# A nanobody against toluene-4-monooxygenase system protein B

Target, toluene-4-monooxygenase system protein B from Actinomycetes: MALLPLTALFEGDVLELLIPVDDADSVETVTAAIAHHVVGHRVAHRDAPIRLRHNGNVLDPHATIGASGVGPLDHVEAFYD

Starting binder, a 125-residue nanobody: QVQLVETGGGLVQAGGSLRLSCAASGRTISDFFMAWFRQAPGTEREFVALITILRRTFYADSVKGRFVISRDNDKNMAYLQMNSLKSEDTAIYYCGAIEARYLGGGVYALGERYWGQGTQVTVSS

The two are predicted to dock like this:
């Protein structure tokens, strides 16, 4: 298990984040961590699932982030589905 | 508005050690992450190491356990200690400064980014 620093932008936000995650975290867990700093502050809450995109590909929320092809300081986008 | 100059590159035998220095000017690095990236000919630039404002460190898997990033805010310097060097470490090494604001919980908002001109490291077998 190792720390993986990601850059992240929630769709509709203007503030890019650096977020350290555990490479064993699920994509769903990482997505929730990004949303915690954004939803209700700069992006409105919606009653819809939030998904994560890397290099144009939507990631499986149940896969681990480390197994999803995401490397250190890679950019991910979170968005309401 | 931030200038970064890397020094300490050169030729070294495999298994050897080298210490890179990054001197910053224009602004204090206290509000910046400091980072090292590298690029070998015919490849894309690759992340090596990052040290946050609160001195947390992150490393690429390929260098973990061999390289150590550090910072000296009083001298406006960042460093990369490279040990157990391999021929695969041959590259131009770039220092970076990334403006950041702490949001809590280990998370930062990122701002402006600055890069140095690079220093060549060559590891002979």
């Amino acid at each position: 298990m190792a720390l993986l620093p990601l850059t992240a932008l929630f769709e509709g936000d203007v503030l890019e984040l650096l977020i350290p995650v555990d490479d064993a975290d699920s994509v769903e867990t990482v997505t929730a961590a990004i949303a915690h700093h954004v939803v209700g502050h700069r992006v409105a809450h919606r009653d819809a699932p939030i998904r994560l995109r890397h290099n144009g590909n939507v990631l499986d929320p149940h896969a681990t982030i480390g197994a999803s092809g995401v490397g250190p300081l890679d950019h991910v986008e979170a968005f309401y589905d | 508005q931030v200038q970064l100059v890397e020094t300490g590159g050169g030729l070294v035998q495999a298994g050897g050690s080298l210490r890179l220095s990054c001197a910053a000017s224009g602004r204090t690095i206290s509000d910046f992450f400091m980072a090292w990236f590298r690029q070998a000919p015919g490849t894309e630039r690759e992340f090596v190491a990052l040290i946050t404002i609160l001195r947390r460190t992150f490393y690429a898997d390929s260098v973990k356990g061999r390289f150590v990033i550090s910072r000296d805010n009083d001298k406006n310097m960042a460093y990369l200690q490279m040990n157990s060097l391999k021929s695969e470490d041959t590259a131009i090494y770039y220092c970076g400064a990334i403006e950041a604001r702490y949001l809590g919980g280990g998370v930062y908002a990122l701002g402006e980014r600055y890069w140095g001109q690079g220093t060549q490291v060559t590891v002979s077998s």

Numbering runs sequentially along each chain, without an antibody scheme. All structures and binding outcomes here are computational predictions, and none has been measured.

The site is a largely hydrophobic patch of target strands and loops, bordered by a helix carrying His37. The binder's CDR3 lies along the target's Leu15 to Ile19 stretch, making backbone hydrogen bonds from Tyr108 to target Leu18 and from Leu110 to target Glu16. Binder Arg113 also forms a salt bridge with that glutamate. Outside CDR3, binder Phe33 meets target Leu18, Phe47 covers target Pro72 and Leu73, and Phe58 rests on target Leu3, Pro5 and Pro20.

Each mutant is made from, and compared with, the incumbent, meaning the best design so far.

## 1. V107Y

Binder Val107, in CDR3, sits against the target's Ile19 and His37. The V107Y form is predicted to grip the target less tightly, so the starting design remains the incumbent. No reliable bound arrangement emerges. A tyrosine ring may be too large for this space between strand and helix.

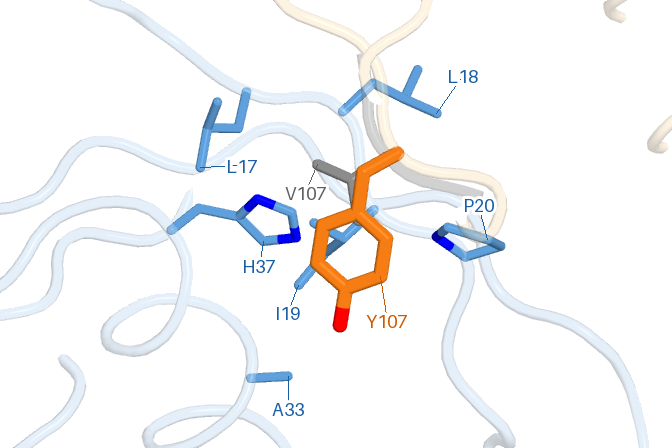
V107Y near target Ile19 and His37, with the old side chain gray, the new one orange and target residues blue. Dashes in these pictures mark polar contacts in a single prediction; a bond that most other predictions lack is treated as absent in the text.

## 2. G106Q and Y108R

Binder Gly106 grazes the target's Leu18 and Pro20, while Tyr108 bonds to that leucine through its backbone. Together, the mutations appear to impair predicted binding severely, and are dropped. The mutant cannot be placed on the target with confidence. Losing glycine's flexibility or trading a ring for a charge could disturb CDR3, but the two effects cannot be separated.

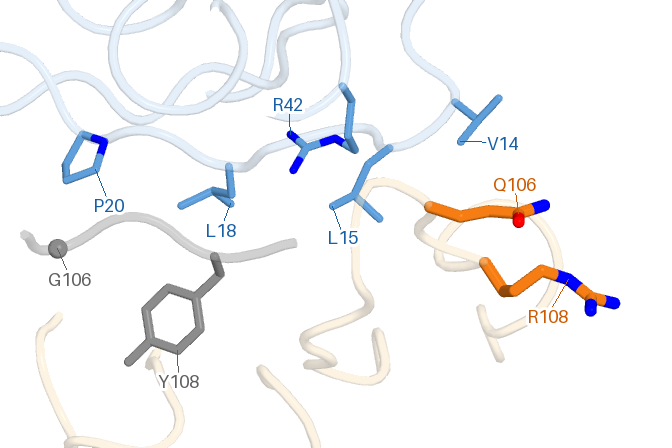
G106Q and Y108R laid onto the incumbent's pose, near target Leu15, Leu18 and Pro20.

## 3. L110V

Binder Leu110 touches the target's Thr7, Glu16, Leu17 and Leu18, and shares a backbone hydrogen bond with Glu16. In the model, L110V strengthens binding, and this mutant becomes the incumbent.

Valine gives up target Thr7 but keeps the rest, while binder Leu50 gains contact with target Pro5. Valine branches at its beta carbon and favors extended backbones, so it plausibly suits a segment running alongside a strand while staying hydrophobic.

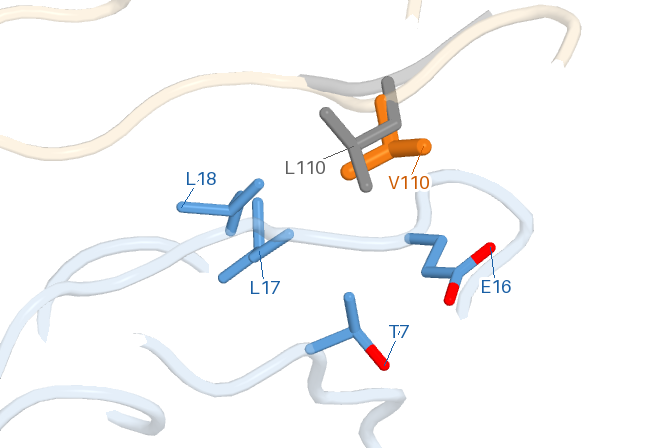
L110V beside target Thr7, Glu16, Leu17 and Leu18.

## 4. R56M and G104A

Binder Arg56, in CDR2, leans on the target's Leu3, and Gly104, in CDR3, brushes the target's His37. In the double mutant, predicted recognition improves over the incumbent, and both mutations are carried forward.

Each new residue touches the same partner only lightly, so contacts do not explain the gain. Removing a charge beside a leucine or stiffening the loop might help, but neither mutation can be credited alone.

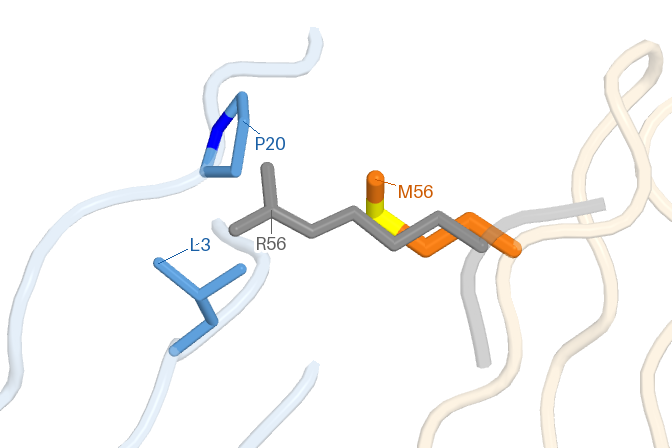
R56M near target Leu3 and Pro20.

## 5. V110L

Binder Val110 lies against the target's Glu16, Leu17 and Leu18, with a backbone bond to Glu16. Restoring leucine sends predicted binding downward, so valine stays. Target Thr7 is reached again, and binder Leu50 loses target Pro5. This mirrors mutant 3 and suggests that the longer side chain slightly alters how the binder seats.

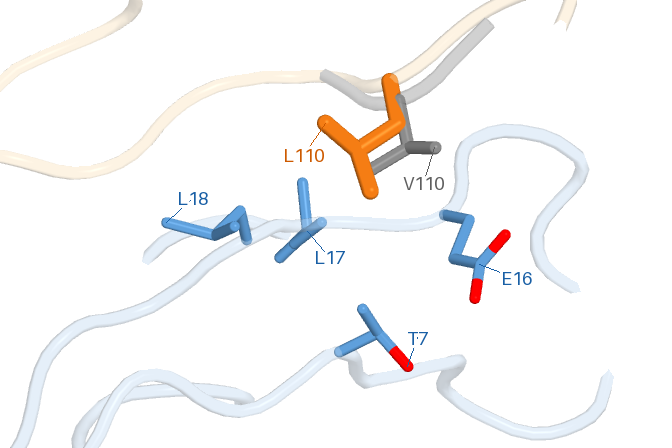
V110L beside target Thr7, Glu16, Leu17 and Leu18.

## 6. Y108M

Binder Tyr108 engages the target through its backbone bond to Leu18. The Y108M form is predicted to hold the target far less tightly and is discarded.

Methionine keeps the bond and adds packing against target Leu18, while binder Val110 trades target Leu17 for Thr7. These changes hardly explain so large a loss. The tyrosine ring may instead support the shape of CDR3.

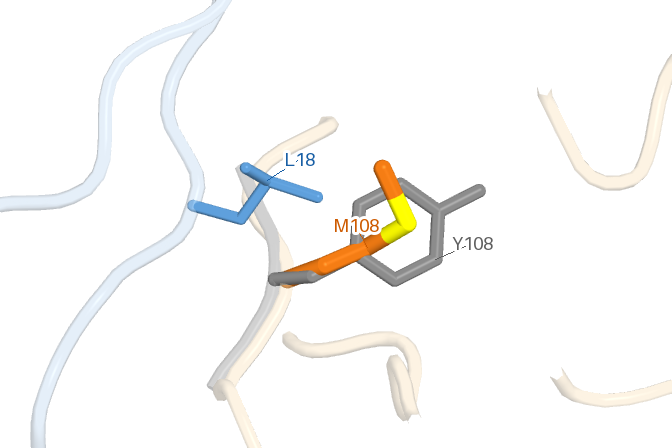
Y108M next to target Leu18.

## 7. I98V

Binder Ile98, at the base of CDR3, makes glancing contact with the target's Leu73. I98V appears to impair modelled binding, and isoleucine is retained. Valine, one carbon smaller, has no persistent target contact. The missing carbon may have helped close the interface or brace the loop.

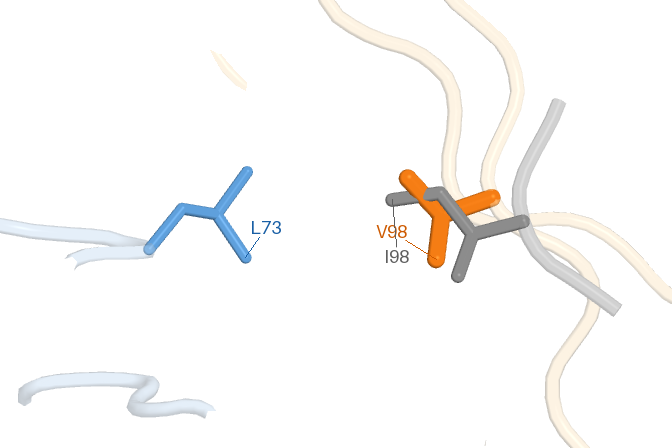
I98V near target Leu73.

## 8. V107Q

In the incumbent, binder Val107 nestles among the target's Leu17, Ile19 and His37. V107Q weakens predicted binding and is not kept. Glutamine retains target Ile19 and forms a hydrogen bond to the backbone of target Ala33, but loses the other partners. That bond apparently does not repay the loss of compact nonpolar packing.

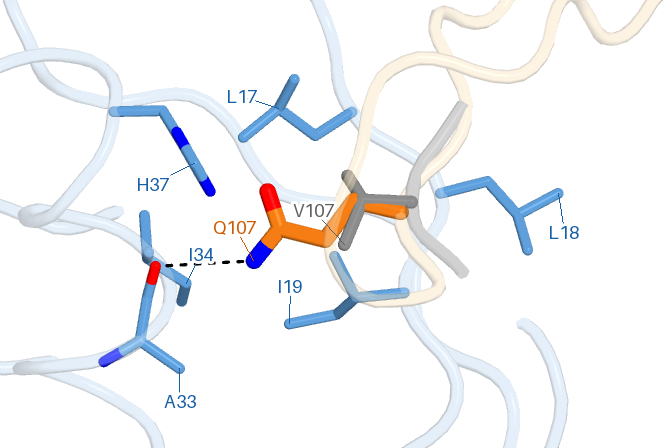
V107Q among target Leu17, Ile19, Ala33 and His37.

## 9. V110E

Binder Val110 bonds to the backbone of target Glu16 and lies against the target's Leu17 and Leu18. In the V110E mutant, predicted recognition is much poorer than in the incumbent, which stands. No dependable pose is found. A carboxylate here would likely be repelled by target Glu16 and poorly solvated beside the leucines.

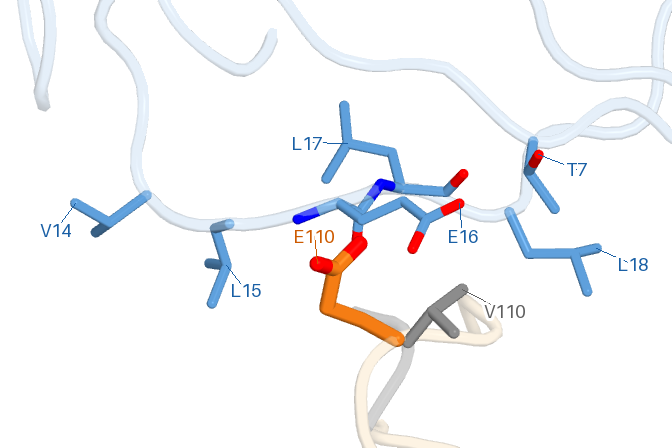
V110E laid onto the incumbent's pose, near target Glu16, Leu17 and Leu18.

## 10. F33P and Y108G

Both binder residues meet the target's Leu18, Phe33 by packing from CDR1 and Tyr108 by its backbone bond. Predicted binding falls steeply with this pair, and neither mutation is kept.

Proline only skims the leucine, while glycine preserves the bond. Thinner packing and a floppier CDR3 could both contribute. As in mutant 6, keeping the backbone bond is not enough.

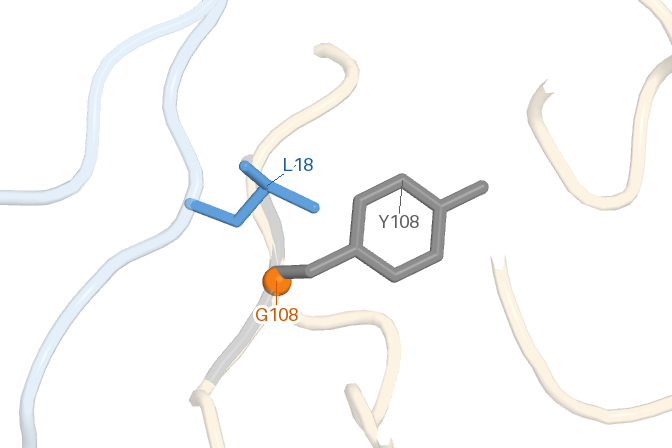
Y108G next to target Leu18.

## 11. V107M

Binder Val107 fills the space beside the target's Leu17, Ile19 and His37. The V107M form is expected to grip less tightly, leaving the incumbent in place. Methionine touches the same residues, so the contacts offer no explanation. Taken with tyrosine and glutamine, it suggests that this position needs compactness as well as hydrophobicity.

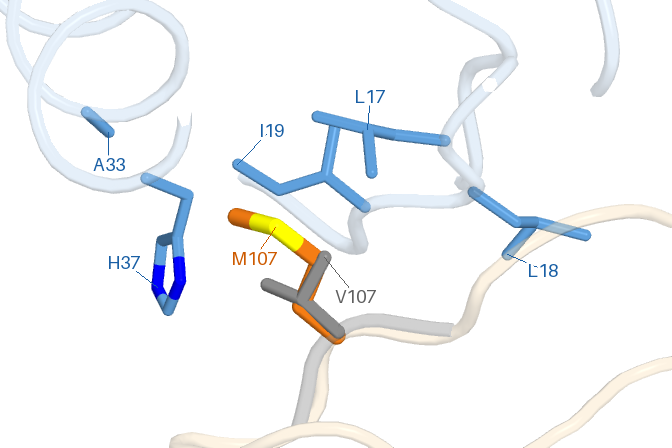
V107M among target Leu17, Ile19 and His37.

## 12. Y108F and V110L

Binder Tyr108 and Val110 make the backbone bonds to target Leu18 and Glu16, respectively, and the valine also packs along that stretch. The pair appears to impair predicted binding and is set aside.

Both bonds survive, and phenylalanine adds packing on target Leu18. Binder Leu110 again reaches target Thr7, while Leu50 loses target Pro5. Because V110L is unfavorable alone, the effect of Y108F is unclear. The drop is milder than with Y108M, consistent with a useful role for the ring.

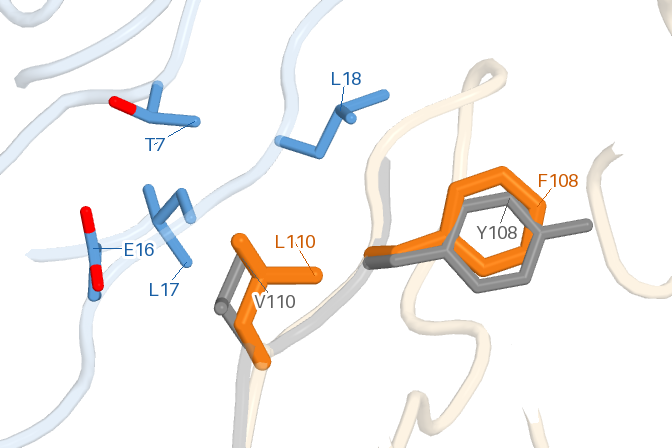
Y108F and V110L along target Thr7, Glu16, Leu17 and Leu18.

## 13. L50F

Binder Leu50, in CDR2, contacts the target's Pro5 and Leu73. L50F weakens binding in the model, so leucine remains. Phenylalanine has the same partners, leaving the cause uncertain. A broad, rigid ring may fit between them less comfortably.

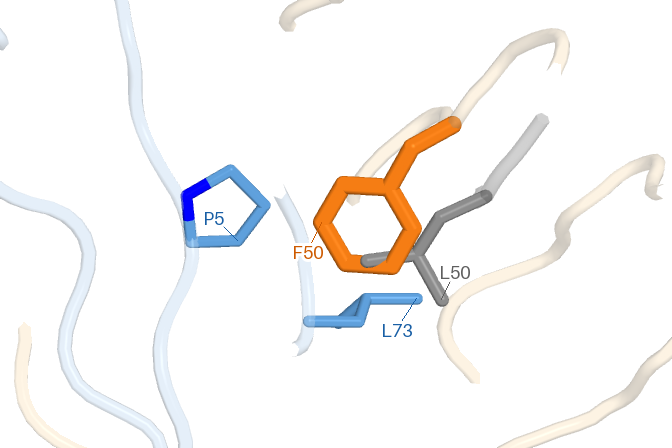
L50F with target Pro5 and Leu73.

## 14. V110T

Binder Val110 rests along the target's Glu16, Leu17 and Leu18, held by its backbone bond. In the V110T mutant, predicted recognition is poorer, and the incumbent is unchanged.

Threonine keeps the bond but exchanges target Leu17 for Thr7, and the salt bridge from binder Arg113 to target Glu16 disappears. Since threonine has nearly valine's shape, branching alone seems insufficient: the side chain should also be nonpolar.

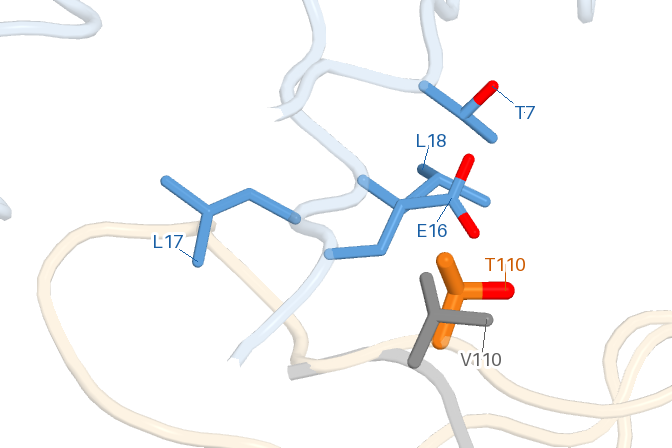
V110T beside target Thr7, Glu16, Leu17 and Leu18.

## 15. F33I

Binder Phe33 presses against the target's Leu18. With F33I, predicted binding moves upward, and this mutant becomes the incumbent.

Isoleucine keeps that contact. Elsewhere, binder Phe58 regains target Pro20, which it touched in the starting design, while binder Leu50 loses target Pro5 and Val110 loses target Leu17. Those last contacts thus seem dispensable. A smaller aliphatic side chain may let the surfaces settle together better while still covering the leucine.

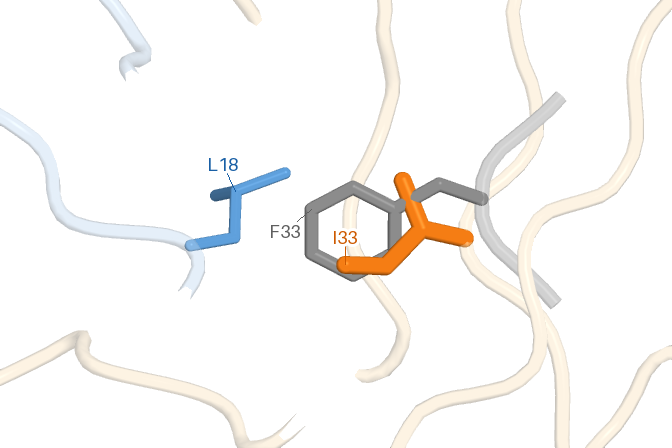
F33I against target Leu18.

## 16. F58W

Binder Phe58, in CDR2, spans the target's Leu3, Pro5 and Pro20. The F58W form is predicted to bind less tightly and is not adopted. Tryptophan keeps these partners, but binder Ile33 loses target Leu18 as Tyr108 begins to pack against it. The larger ring may nudge neighboring residues out of their preferred fit.

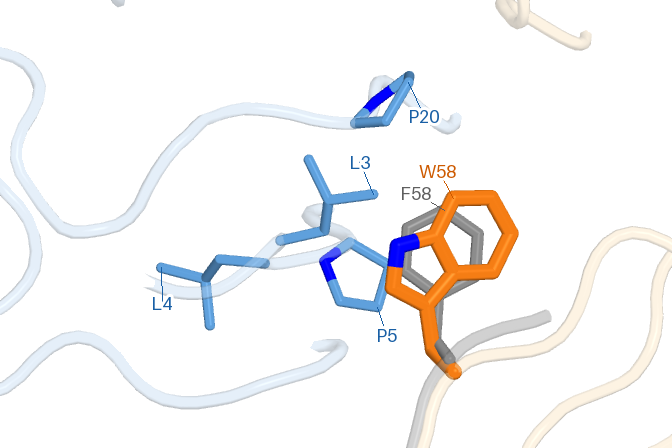
F58W by target Leu3, Leu4, Pro5 and Pro20.

## 17. L103G

Binder Leu103, in CDR3, just reaches the target's Leu17. L103G appears to impair modelled binding, so leucine stays. Glycine makes no lasting target contact, and binder Ala109 loses target Leu15. An effect several residues away suggests that the leucine helps organize the loop.

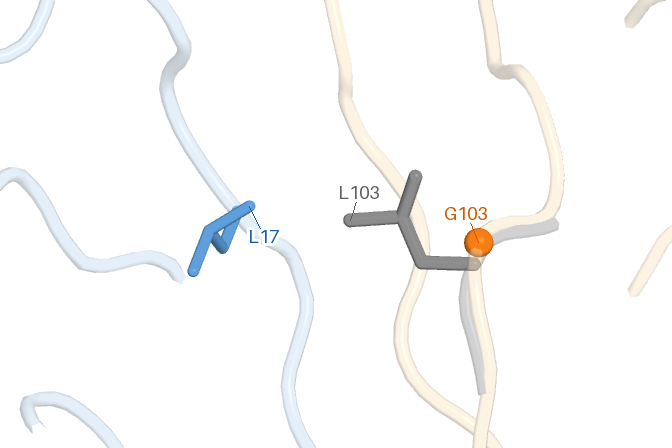
L103G near target Leu17.

## 18. L50Y and Y108D

Binder Leu50 now rests on the target's Leu73, and Tyr108 keeps its backbone bond to target Leu18. Together, the mutations greatly weaken predicted binding and are rejected.

The pose shifts. Binder Tyr50 reaches target Pro5, Pro72 and Leu73, and Asp108 both bonds to and packs against target Leu18. Binder Ile98 gains target Leu73 and Val110 gains target Thr7, but framework Phe37 and Phe47 lose target Leu73, and Phe58 loses target Pro5. Crowding at binder position 50 and loss of the ring at 108 are both plausible causes.

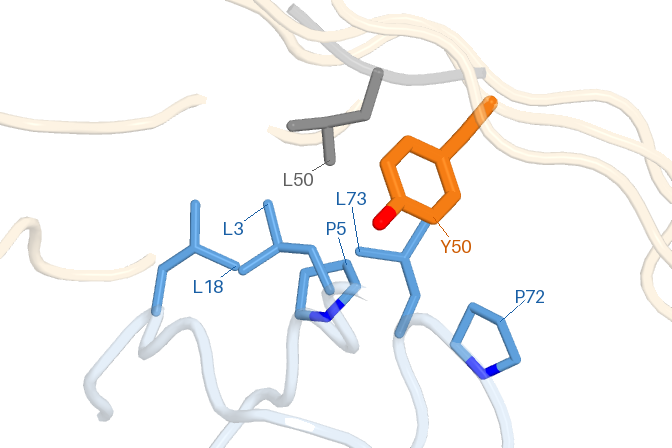
L50Y near target Pro5, Pro72 and Leu73.

## The final design and what the target wants

The best design overall is mutant 15, carrying F33I, R56M, G104A and L110V. Its interface is modelled with confidence, and it is predicted to bind far better than the starting nanobody.

Final sequence: QVQLVETGGGLVQAGGSLRLSCAASGRTISDFIMAWFRQAPGTEREFVALITILRMTFYADSVKGRFVISRDNDKNMAYLQMNSLKSEDTAIYYCGAIEARYLAGGVYAVGERYWGQGTQVTVSS

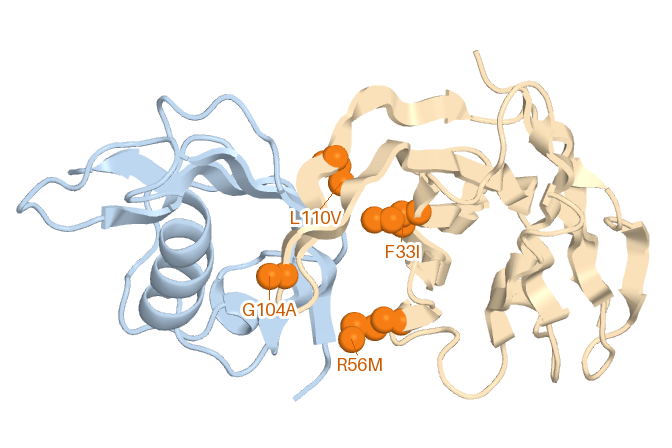
The final complex, with the target pale blue, the binder pale orange and side chains that differ from the start as orange spheres.

The predictions favor a CDR3 that follows the target's Glu16 to Leu18 stretch, with backbone bonds from binder positions 108 and 110 and a salt bridge from Arg113 to target Glu16. Compact, nonpolar valine is preferred at both 107 and 110. Position 108 favors tyrosine, and every mutant lacking a ring there fares far worse, though only Y108M tests this alone. Binder Ala109 covers target Leu15.

Around this core, the predictions favor moderately sized hydrophobic side chains: isoleucine at binder position 33 against target Leu18, leucine at 50 with framework Phe37 and Phe47 around target Leu73, and phenylalanine at 58 over target Leu3, Pro5 and Pro20. Binder Met56 and Ala104 are supported only as a pair.

The models argue against longer or polar side chains at binder positions 107 and 110, extra bulk at 50 and 58, and trimming Ile98 or Leu103. On this target, added contacts often accompany weaker predicted binding, so a close fit appears to matter more than a long reach.